User: How does a small helical protein hold a surface that sets acids, bases and greasy side chains almost shoulder to shoulder? A side chain that suits one neighbor may repel the next. The target is the NTP pyrophosphohydrolase MazG-like domain-containing protein from Aliidiomarina, and the site lies near the end of the chain shown.

Target sequence: MCLMCNEKPKQRTSTMQQAVAIQQAASQHGFDWQSLAPVMDKIREEIDEVNEELTAEVVQRERVTDELGDLLFAVLNLVRHAQVDPDVALQSANEKFSRRFQKVTESVASGRGAFSDYSLDELELFWQQAKRKG

Starting binder sequence: GSAEIKQKQKAVLLEMARLLRENFPGDPKVEAALKAIQADPLTENTQIDKHLDKLTNLLISHKSRNPTKEGKEKYAKVVKRFLKLFYKLTALD

Modelled complex:
């Protein structure tokens, strides 16, 4: 993020905020979907393209990066249409995961002691317990 | 509403407890947990969580009690069935 056009330092604009700003600028010119259905359809299309690249006989990393970029951009378009701050939304998800994972870690420590002592299904049970509690 | 949901959640808890009784017969802790669920009117989510925690801990405690190949395979299958019921209960929230 370049700050040279501002009198004071400001918080660095995230890549997510930049994507939303690009989309908003396009929308101001009328280049935008009129409903949520095509926004959702685009996301599904990008998921399929990512899956095709990851399950190809030879996986090409640059193509995977491009398709994941397209998927992220499409998801951010949904976030913009929902009038949600993408940084707030993702921060909330990060905090939720971290809080729940800490509870799983505590269950492991008070039980058999190591994650490797549990099957994935058993760890999923601990996750489900944590999810019910917040 | 909420009372109907709690009654459905109670039914799932009982199903989870019966799964443990069927697969780990003779465990007095499993029988006690089943009776505790039966007796609880289950008016709050914290009551449901307490029963779930007790049943989950009981299930996990059974891993080491039958170390044969057959016992380990049975345990893994019970964990999967228990997890499906856990998801069913959570879907009622």
């Amino acid at each position: 993020m370049c700050l040279m056009c501002n009198e004071k330092p400001k918080q660095r604009t995230s890549t997510m905020q930049q994507a939303v700003a690009i989309q908003q600028a396009a929308s101001q010119h009328g280049f935008d979907w009129q409903s949520l259905a095509p926004v959702m359809d685009k996301i599904r299309e990008e998921i399929d393209e990512v899956n095709e690249e990851l399950t190809a006989e030879v996986v090409q990393r640059e193509r995977v990066t491009d398709e994941l970029g397209d998927l992220l951009f499409a998801v951010l378009n949904l976030v913009r249409h929902a009038q949600v701050d993408p940084d707030v939304a993702l921060q909330s998800a990060n905090e939720k995961f971290s809080r729940r994972f800490q509870k799983v870690t505590e269950s492991v420590a008070s039980g058999r002691g190591a994650f490797s002592d549990y099957s994935l299904d058993e760890l999923e049970l601990f996750w489900q317990q944590a999810k019910r509690k917040g | 509403g909420s009372a109907e949901i709690k009654q459905k959640q109670k039914a799932v808890l009982l199903e989870m407890a019966r799964l443990l009784r069927e697969n780990f017969p003779g465990d007095p802790k499993v029988e006690a947990a089943l009776k505790a669920i039966q007796a609880d009117p289950l008016t709050e989510n914290t009551q449901i969580d307490k029963h779930l925690d007790k049943l989950t801990n009981l299930l996990i405690s059974h891993k080491s009690r039958n170390p044969t190949k057959e016992g380990k395979e049975k345990y893994a299958k019970v964990v999967k069935r228990f997890l499906k019921l856990f998801y069913k209960l959570t879907a009622l929230d």

What does the starting binder do there?

Advisor: A caution first: every structure and every verdict on binding here comes from computation, and nothing was measured.

The target offers acids (Asp121, Glu122, Glu124), bases (Arg112, Arg132, Lys133) and a greasy patch (Leu125, Phe126). The binder meets them with its third and fourth helices. On the third, Asp49 forms a salt bridge with the target's Arg132 and Asp53 one with Lys133, while Ile60 rests on Phe126 and Lys63 pairs with Glu122. On the fourth, Tyr75 hydrogen-bonds to the target's Glu122, Lys80 pairs with Asp121, Phe82 and Leu83 cover Leu125, Phe86 lies along Gln128, Gln129 and Arg132, and Tyr87 hydrogen-bonds to Glu124. Asp93, in the loop at the end, also pairs with Arg132. This design is the first reference.

User: Round 1 is one mutation on the fourth helix: lysine 80 to arginine. What does it do?

Advisor: Predicted binding is essentially unchanged, so the reference stays as it is. Lys80 has a salt bridge with the target's Asp121; Arg80 only grazes that residue. The likely reason for so small an effect is that the positive charge remains near the acid.

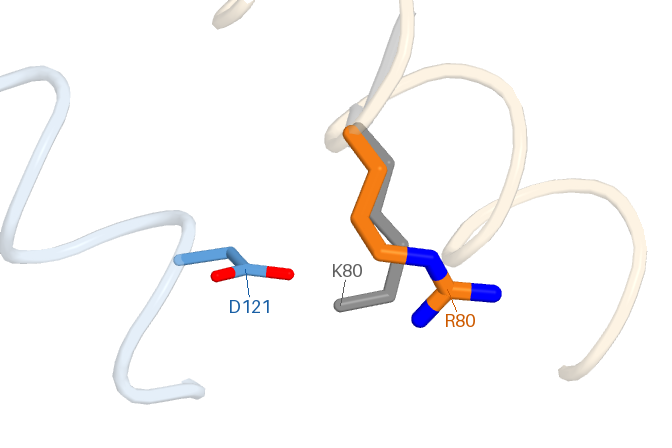
Lysine 80 to arginine, with the old side chain in gray, the new one in orange and the target's Asp121 in blue. Only one of the repeated predictions is pictured each time, with dashes for its possible hydrogen bonds; the discussion ignores those that don't recur across predictions.

User: Round 2 pairs valine 79 to isoleucine, on the fourth helix, with aspartate 93 to tyrosine, in the end loop. Does the pair help?

Advisor: It is strongly disfavored by the calculation, and neither mutation is kept. In the reference, Val79 rests on the target's Asp121 and Asp93 holds a salt bridge with Arg132. For the double mutant the model settles on no reliable placement, so there are no new contacts to compare. Tyrosine cannot supply aspartate's negative charge, which may matter beside an arginine, but the two changes came together and the blame can't be divided.

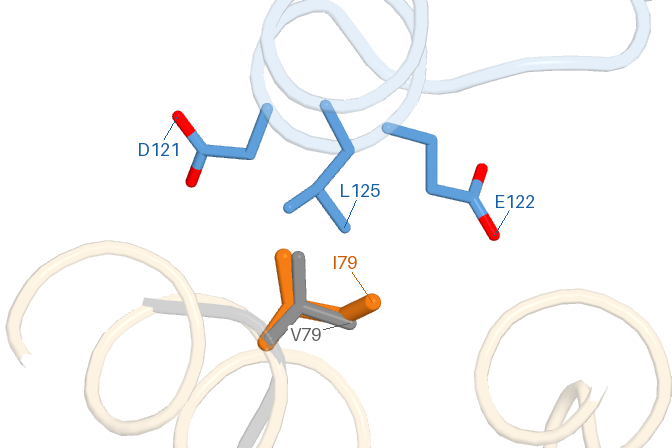
Valine 79 to isoleucine, near the target's Asp121, Glu122 and Leu125.

User: Round 3 changes both helices: aspartate 53 to serine on the third and leucine 83 to lysine on the fourth. How does it fare?

Advisor: It is far less likely to bind, by the model, and the reference stands. Asp53 has a hydrogen bond to the target's Gln129 and a salt bridge with Lys133; Leu83 lies against Asp121, Glu124 and Leu125. Again the mutant has no dependable pose. One mutation removes a charge that faces a lysine, and the other puts a charge where a greasy side chain met Leu125. Either could plausibly hurt, and this round can't say which does.

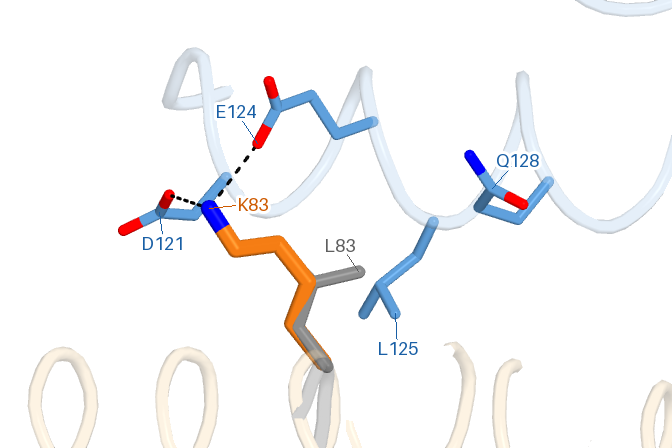
Leucine 83 to lysine, near the target's Asp121, Glu124, Leu125 and Gln128.

User: Round 4 combines isoleucine 60 to leucine, on the third helix, with threonine 90 to asparagine, near the end of the fourth. Better or worse?

Advisor: Better: the pair is superior by the score, and both mutations enter the reference. Position 60 keeps its backbone hydrogen bond to the target's Arg112 and its contact with Phe126, and Leu60 also reaches Glu122. Thr90 merely skims Gln128 and Arg132, whereas Asn90 hydrogen-bonds to both. Elsewhere, Tyr75 gains a hydrogen bond to Arg112, and Leu89 comes to rest on Arg132. Asparagine's polar amide probably suits these polar neighbors, though the gain belongs to the pair and can't be assigned to either mutation.

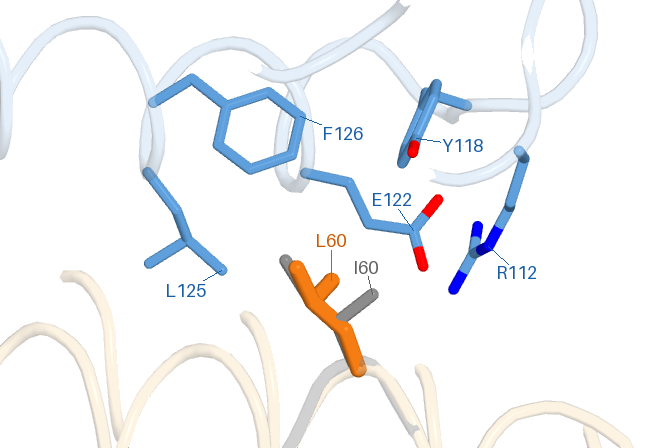
Isoleucine 60 to leucine, near the target's Arg112, Tyr118, Glu122, Leu125 and Phe126.

User: Round 5 returns to that position on the new reference: asparagine 90 to lysine. What is the verdict?

Advisor: This mutation is expected to hurt badly, and asparagine 90 stays. Its hydrogen bonds to the target's Gln128 and Arg132 disappear, and Lys90 instead lies against Lys131, positive beside positive. Leu89 also loses its contact with Arg132, while Val79 gains one with Glu122. Charge repulsion and the lost hydrogen bonds together are a reasonable explanation.

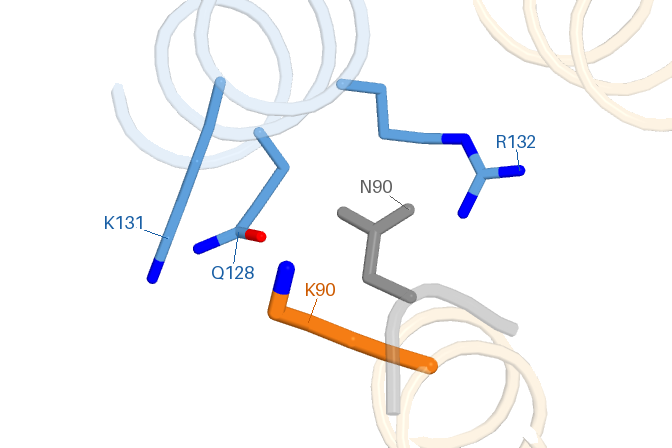
Asparagine 90 to lysine, near the target's Gln128, Lys131 and Arg132.

User: Round 6 adds a negative charge to the third helix: asparagine 45 to aspartate. Does it register?

Advisor: Hardly. By the score it is level with the reference, which is left alone. Both Asn45 and Asp45 come only marginally within reach of the target's Arg132, and no salt bridge forms. Opposite charges attract, but here the acid is probably not engaged closely enough to count. Val79's added contact with Glu122 brings no clear benefit.

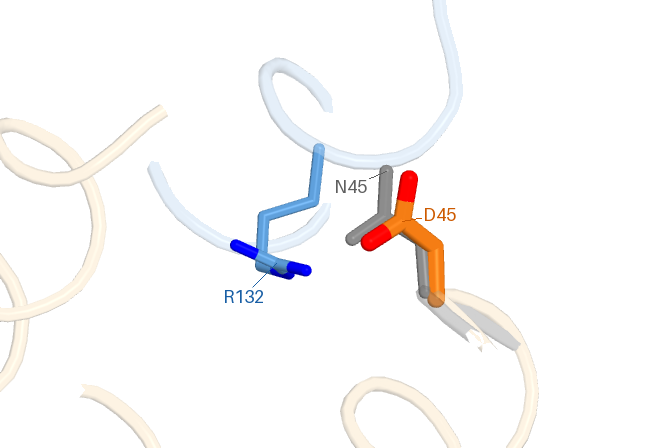
Asparagine 45 to aspartate, near the target's Arg132.

User: Round 7 swaps an aromatic side chain for a charged one on the fourth helix: tyrosine 87 to lysine. Which does the model prefer?

Advisor: Lysine. The mutant is more likely to bind, by the model, and lysine 87 joins the reference. Tyr87 has a hydrogen bond to the target's Glu124 and lies against Glu124 and Gln128. Lys87 gives up the hydrogen bond but keeps both neighbors. A positive charge near an acid is the likeliest advantage, although no outright salt bridge appears. Asp49 also gains packing on Arg132, and Val79 on Glu122.

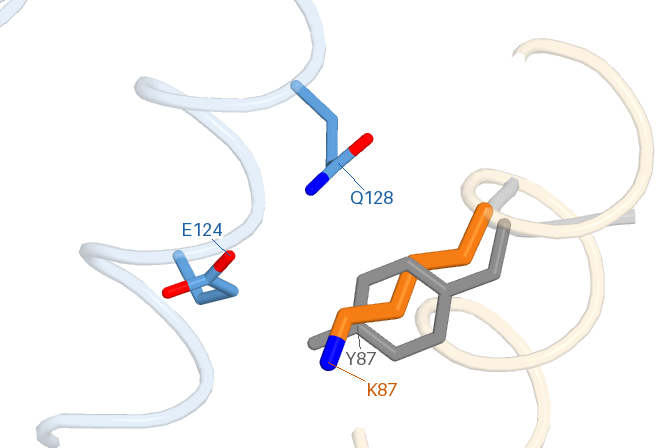
Tyrosine 87 to lysine, near the target's Glu124 and Gln128.

User: Round 8 goes back to the third helix: lysine 54 to arginine. Any effect?

Advisor: None to speak of; predicted binding holds steady and the reference is not altered. Neither side chain makes a lasting contact with the target, and the charge is the same, so there is little for the exchange to change.

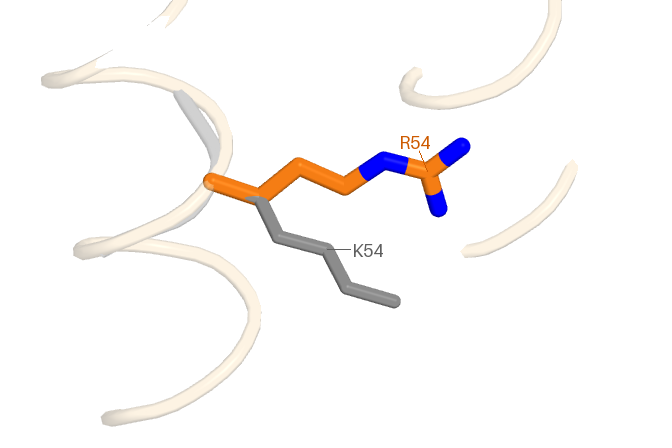
Lysine 54 to arginine, with no target residue close enough to be drawn.

User: Round 9 joins threonine 56 to valine, on the third helix, with alanine 76 to aspartate, on the fourth. Do they shift the prediction?

Advisor: No, the calculation neither favors nor disfavors the pair, and the reference keeps threonine and alanine. Thr56 touches the target's Leu125 and Gln129, while Val56 keeps only Gln129. Position 76 has no steady partner on the target before or after. Valine is close to threonine in size, which may be why the swap is tolerated.

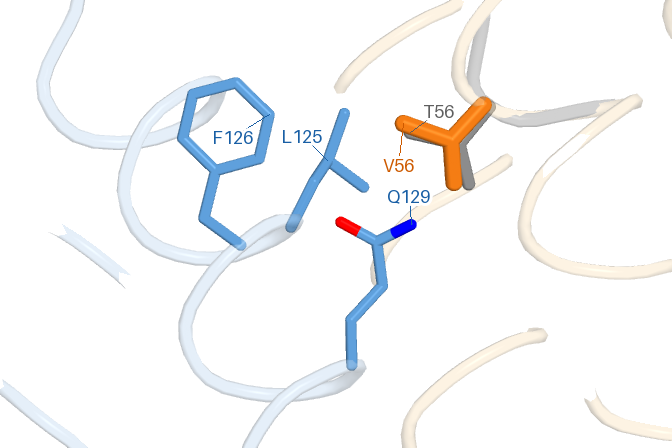
Threonine 56 to valine, near the target's Leu125, Phe126 and Gln129.

User: Round 10 is tyrosine 75 to glutamate, on the fourth helix. What follows?

Advisor: Predicted binding is reduced, so tyrosine 75 stays. Tyr75 hydrogen-bonds to the target's Glu122 and lies against it; Glu75 has no steady contact at all. Two acids would be expected to repel each other, which fits the loss. Lys63, on the third helix, also drops its hydrogen bond to the backbone of Asp117.

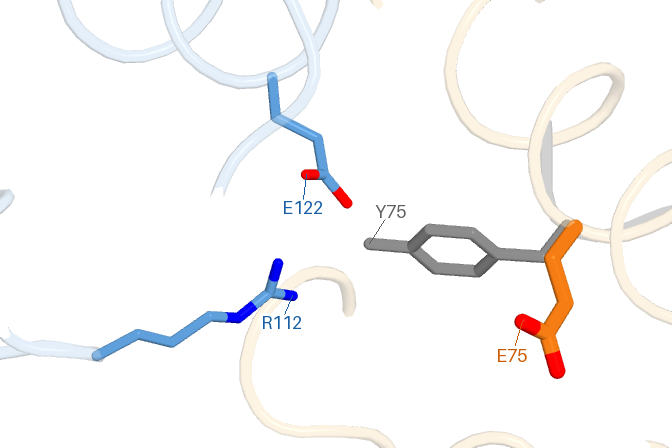
Tyrosine 75 to glutamate, near the target's Arg112 and Glu122.

User: Round 11 puts two valines on the third helix: leucine 52 to valine and threonine 56 to valine. Is that a gain or a loss?

Advisor: Neither; the double mutant comes out about equal to the reference, which is retained. Leu52 rests on the target's Arg132, and the shorter Val52 scarcely reaches it. Val56 keeps both of threonine's neighbors, Leu125 and Gln129. Asp49 loses its packing on Arg132, while Phe86 picks up Leu125. These small losses and gains may offset one another.

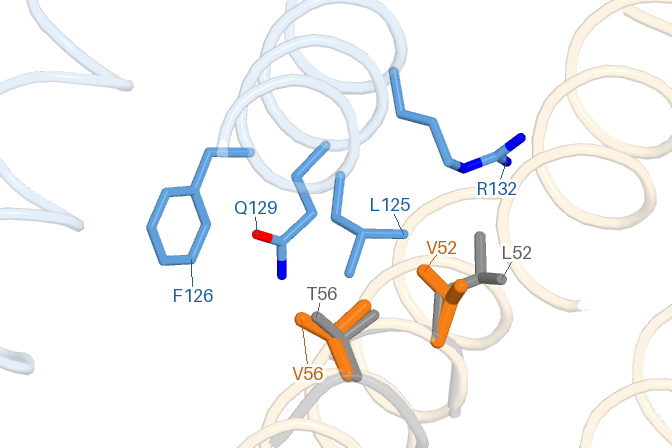
Leucine 52 to valine and threonine 56 to valine, near the target's Leu125, Phe126, Gln129 and Arg132.

User: Round 12 takes lysine 50 to alanine, on the third helix, and asparagine 66 to glutamine, in a loop. What does the model say?

Advisor: It sees no real difference, and neither mutation is adopted. Neither position has a steady contact with the target in either version, so removing a charge at 50 and lengthening an amide at 66 probably leaves the interface much as it was.

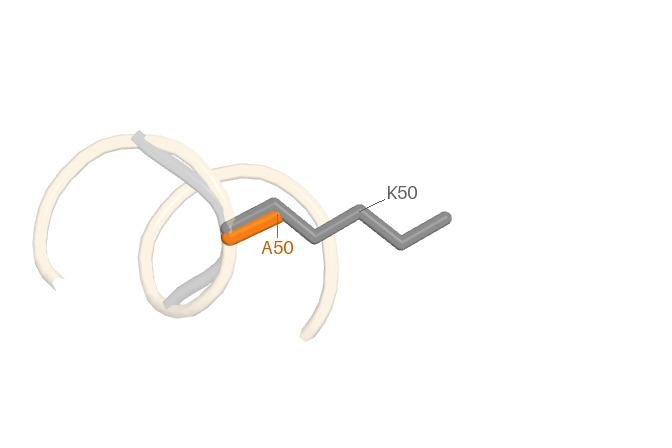
Lysine 50 to alanine, with no target residue close enough to be drawn.

User: Round 13 changes two greasy side chains on the fourth helix: phenylalanine 86 to tryptophan and leucine 89 to glutamate. How do they do together?

Advisor: Much worse: the pair is far inferior by the score, and both original residues stay. Trp86 keeps the target's Gln128 and Gln129 and gains Leu125, but loses Arg132. Glu89 makes a salt bridge with Arg132, which Leu89 only brushes. Meanwhile, Asn90 loses its hydrogen bonds to Arg132 and to the backbone of Gln128. A new salt bridge evidently does not guarantee a better prediction. The disturbance at Asn90 may contribute, but the two mutations can't be separated.

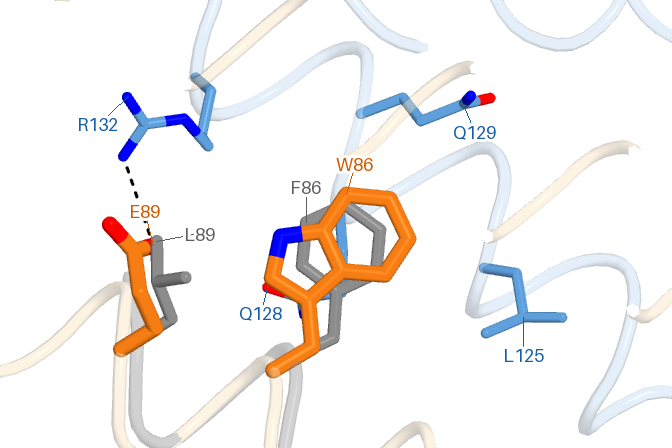
Phenylalanine 86 to tryptophan and leucine 89 to glutamate, near the target's Leu125, Gln128, Gln129 and Arg132.

User: Round 14 is valine 78 to threonine, on the fourth helix. Does the added polarity matter?

Advisor: Not noticeably. The mutant is rated on a par with the reference, and valine 78 remains. Neither side chain has a steady target contact, and the two are similar in size, so a flat result is unsurprising.

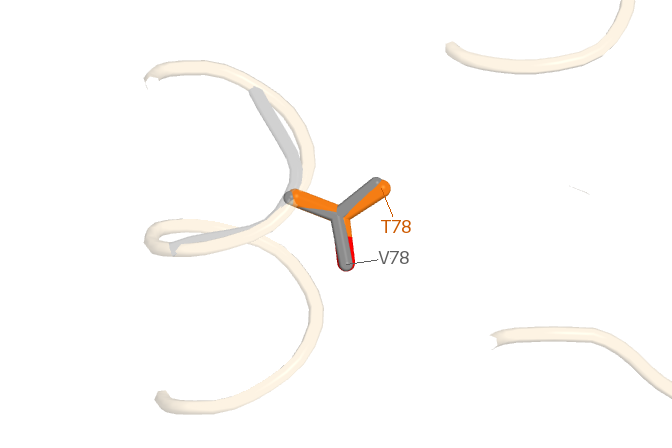
Valine 78 to threonine, with no target residue close enough to be drawn.

User: Round 15 tests lysine 50 to alanine by itself. Is the answer any different from the earlier pair?

Advisor: It is the same: predicted binding is unchanged, and the reference keeps lysine. With no steady contact before or after, the charge at position 50 appears to do little for this interface.

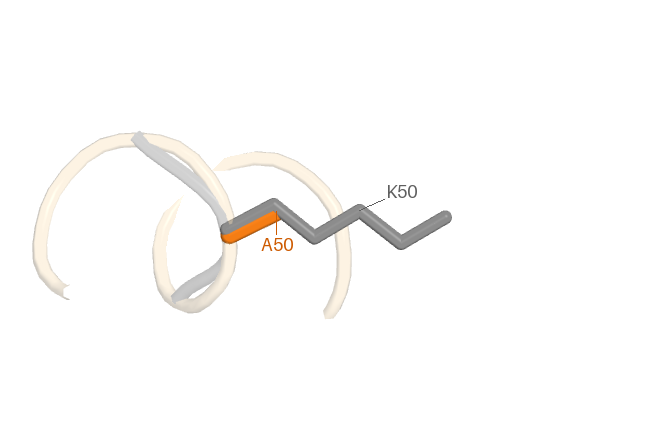
Lysine 50 to alanine as a single mutation, with no target residue close enough to be drawn.

User: Round 16 tries the opposite charge at a familiar position: asparagine 90 to glutamate. Does an acid do better than lysine did?

Advisor: It too is disfavored by the calculation, though less severely than lysine was, and asparagine 90 is kept. Glu90 forms a salt bridge with the target's Arg132 and still packs on it. What it gives up is asparagine's hydrogen bonding to Gln128, both side chain and backbone. Lysine lost the bond to Gln128 as well, so that neighbor may be what makes a neutral amide the better fit.

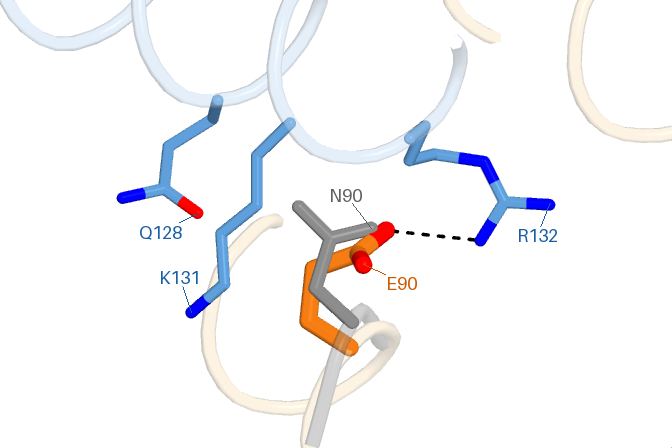
Asparagine 90 to glutamate, near the target's Gln128, Lys131 and Arg132.

User: Round 17 combines lysine 50 to alanine with threonine 56 to valine, both on the third helix. Do they add up to anything?

Advisor: Not by this prediction, which places the pair level with the reference; nothing is carried forward. Position 50 still has no steady target contact. Val56 keeps the target's Gln129 but loses Leu125, a loss that seems to cost little.

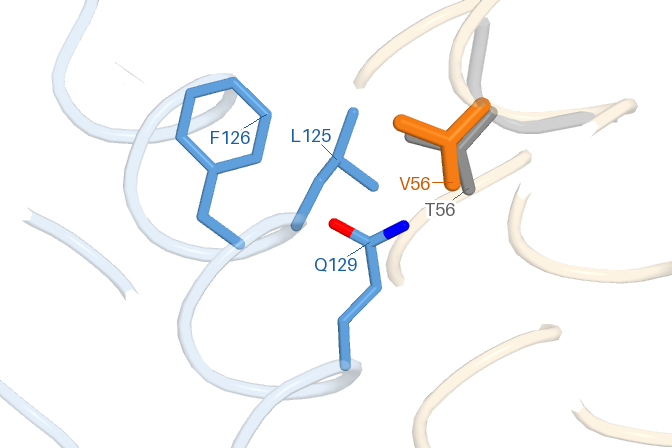
Threonine 56 to valine, near the target's Leu125, Phe126 and Gln129.

User: Round 18 reshapes two greasy positions: leucine 59 to methionine, on the third helix, and leucine 83 to isoleucine, on the fourth. What is the outcome?

Advisor: The pair is less likely to bind, by the model, and both leucines stay. Ile83 touches the same target residues as Leu83: Asp121, Glu124 and Leu125. Position 59 just brushes Leu125 either way. Lys63 gains packing on Glu122 while Val79 loses it. These contacts don't explain the drop, and it can't be pinned on one mutation.

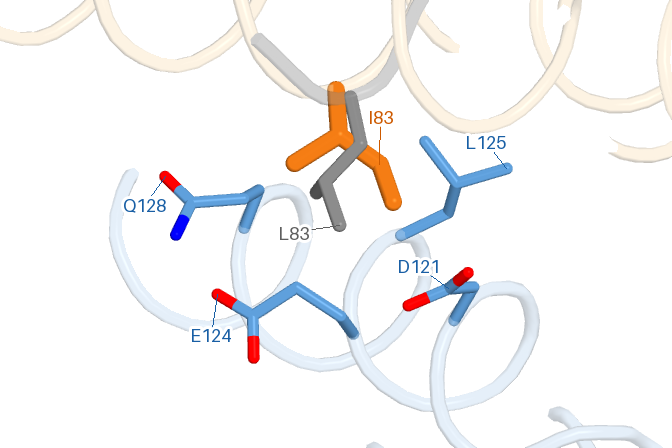
Leucine 83 to isoleucine, near the target's Asp121, Glu124, Leu125 and Gln128.

User: Which design stands as the best, then?

Advisor: The reference from round 7. It differs from the start by isoleucine 60 to leucine, threonine 90 to asparagine and tyrosine 87 to lysine, and the model rates it far more likely to bind than the starting design.

Final binder sequence: GSAEIKQKQKAVLLEMARLLRENFPGDPKVEAALKAIQADPLTENTQIDKHLDKLTNLLLSHKSRNPTKEGKEKYAKVVKRFLKLFKKLNALD

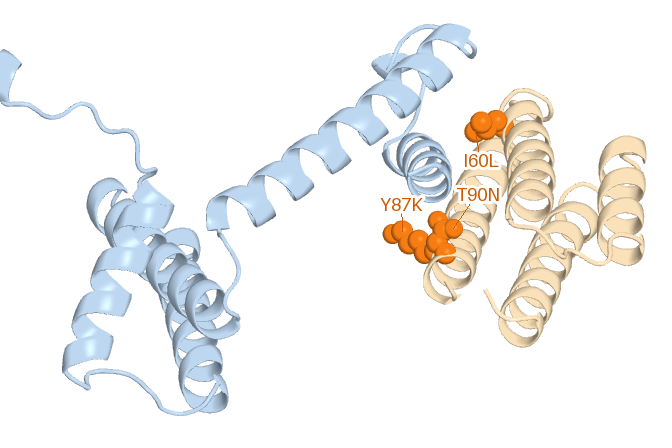
The whole final complex, with the target in pale blue, the binder in pale orange and the side chains that differ from the start as orange spheres.

User: What does this target want from a binder?

Advisor: The predictions favor matching each neighbor closely, position by position.

Facing the target's acids, they favor positive or neutral side chains. Lysine 87 beats tyrosine near Glu124, lysine or arginine serves at 80 near Asp121, and tyrosine 75 beats glutamate beside Glu122. Lys63 also pairs with Glu122, but was never varied.

Facing Arg132 and Lys133, the binder's acids at 49, 53 and 93 form salt bridges. Losing Asp53 or Asp93 coincided with large drops, but always alongside another mutation, so their own worth is likely rather than shown.

Around Leu125 and Phe126, greasy side chains at 60, 82, 83 and 86 form the core. Both pairs that altered Leu83 did worse, as did the one that altered Phe86, so keeping them is the cautious choice. Leu60 arrived in a winning pair, and Phe82 was not tested.

Position 90 wants a neutral, hydrogen-bonding asparagine: lysine and glutamate each do worse there, even though glutamate gains a salt bridge. The lesson is to avoid trading a well-fitted polar contact for charge alone.

Positions 50, 54 and 78 tolerate the changes tried, and 56 accepts valine in every combination tested. They offer freedom to adjust other properties, but little expected gain in binding.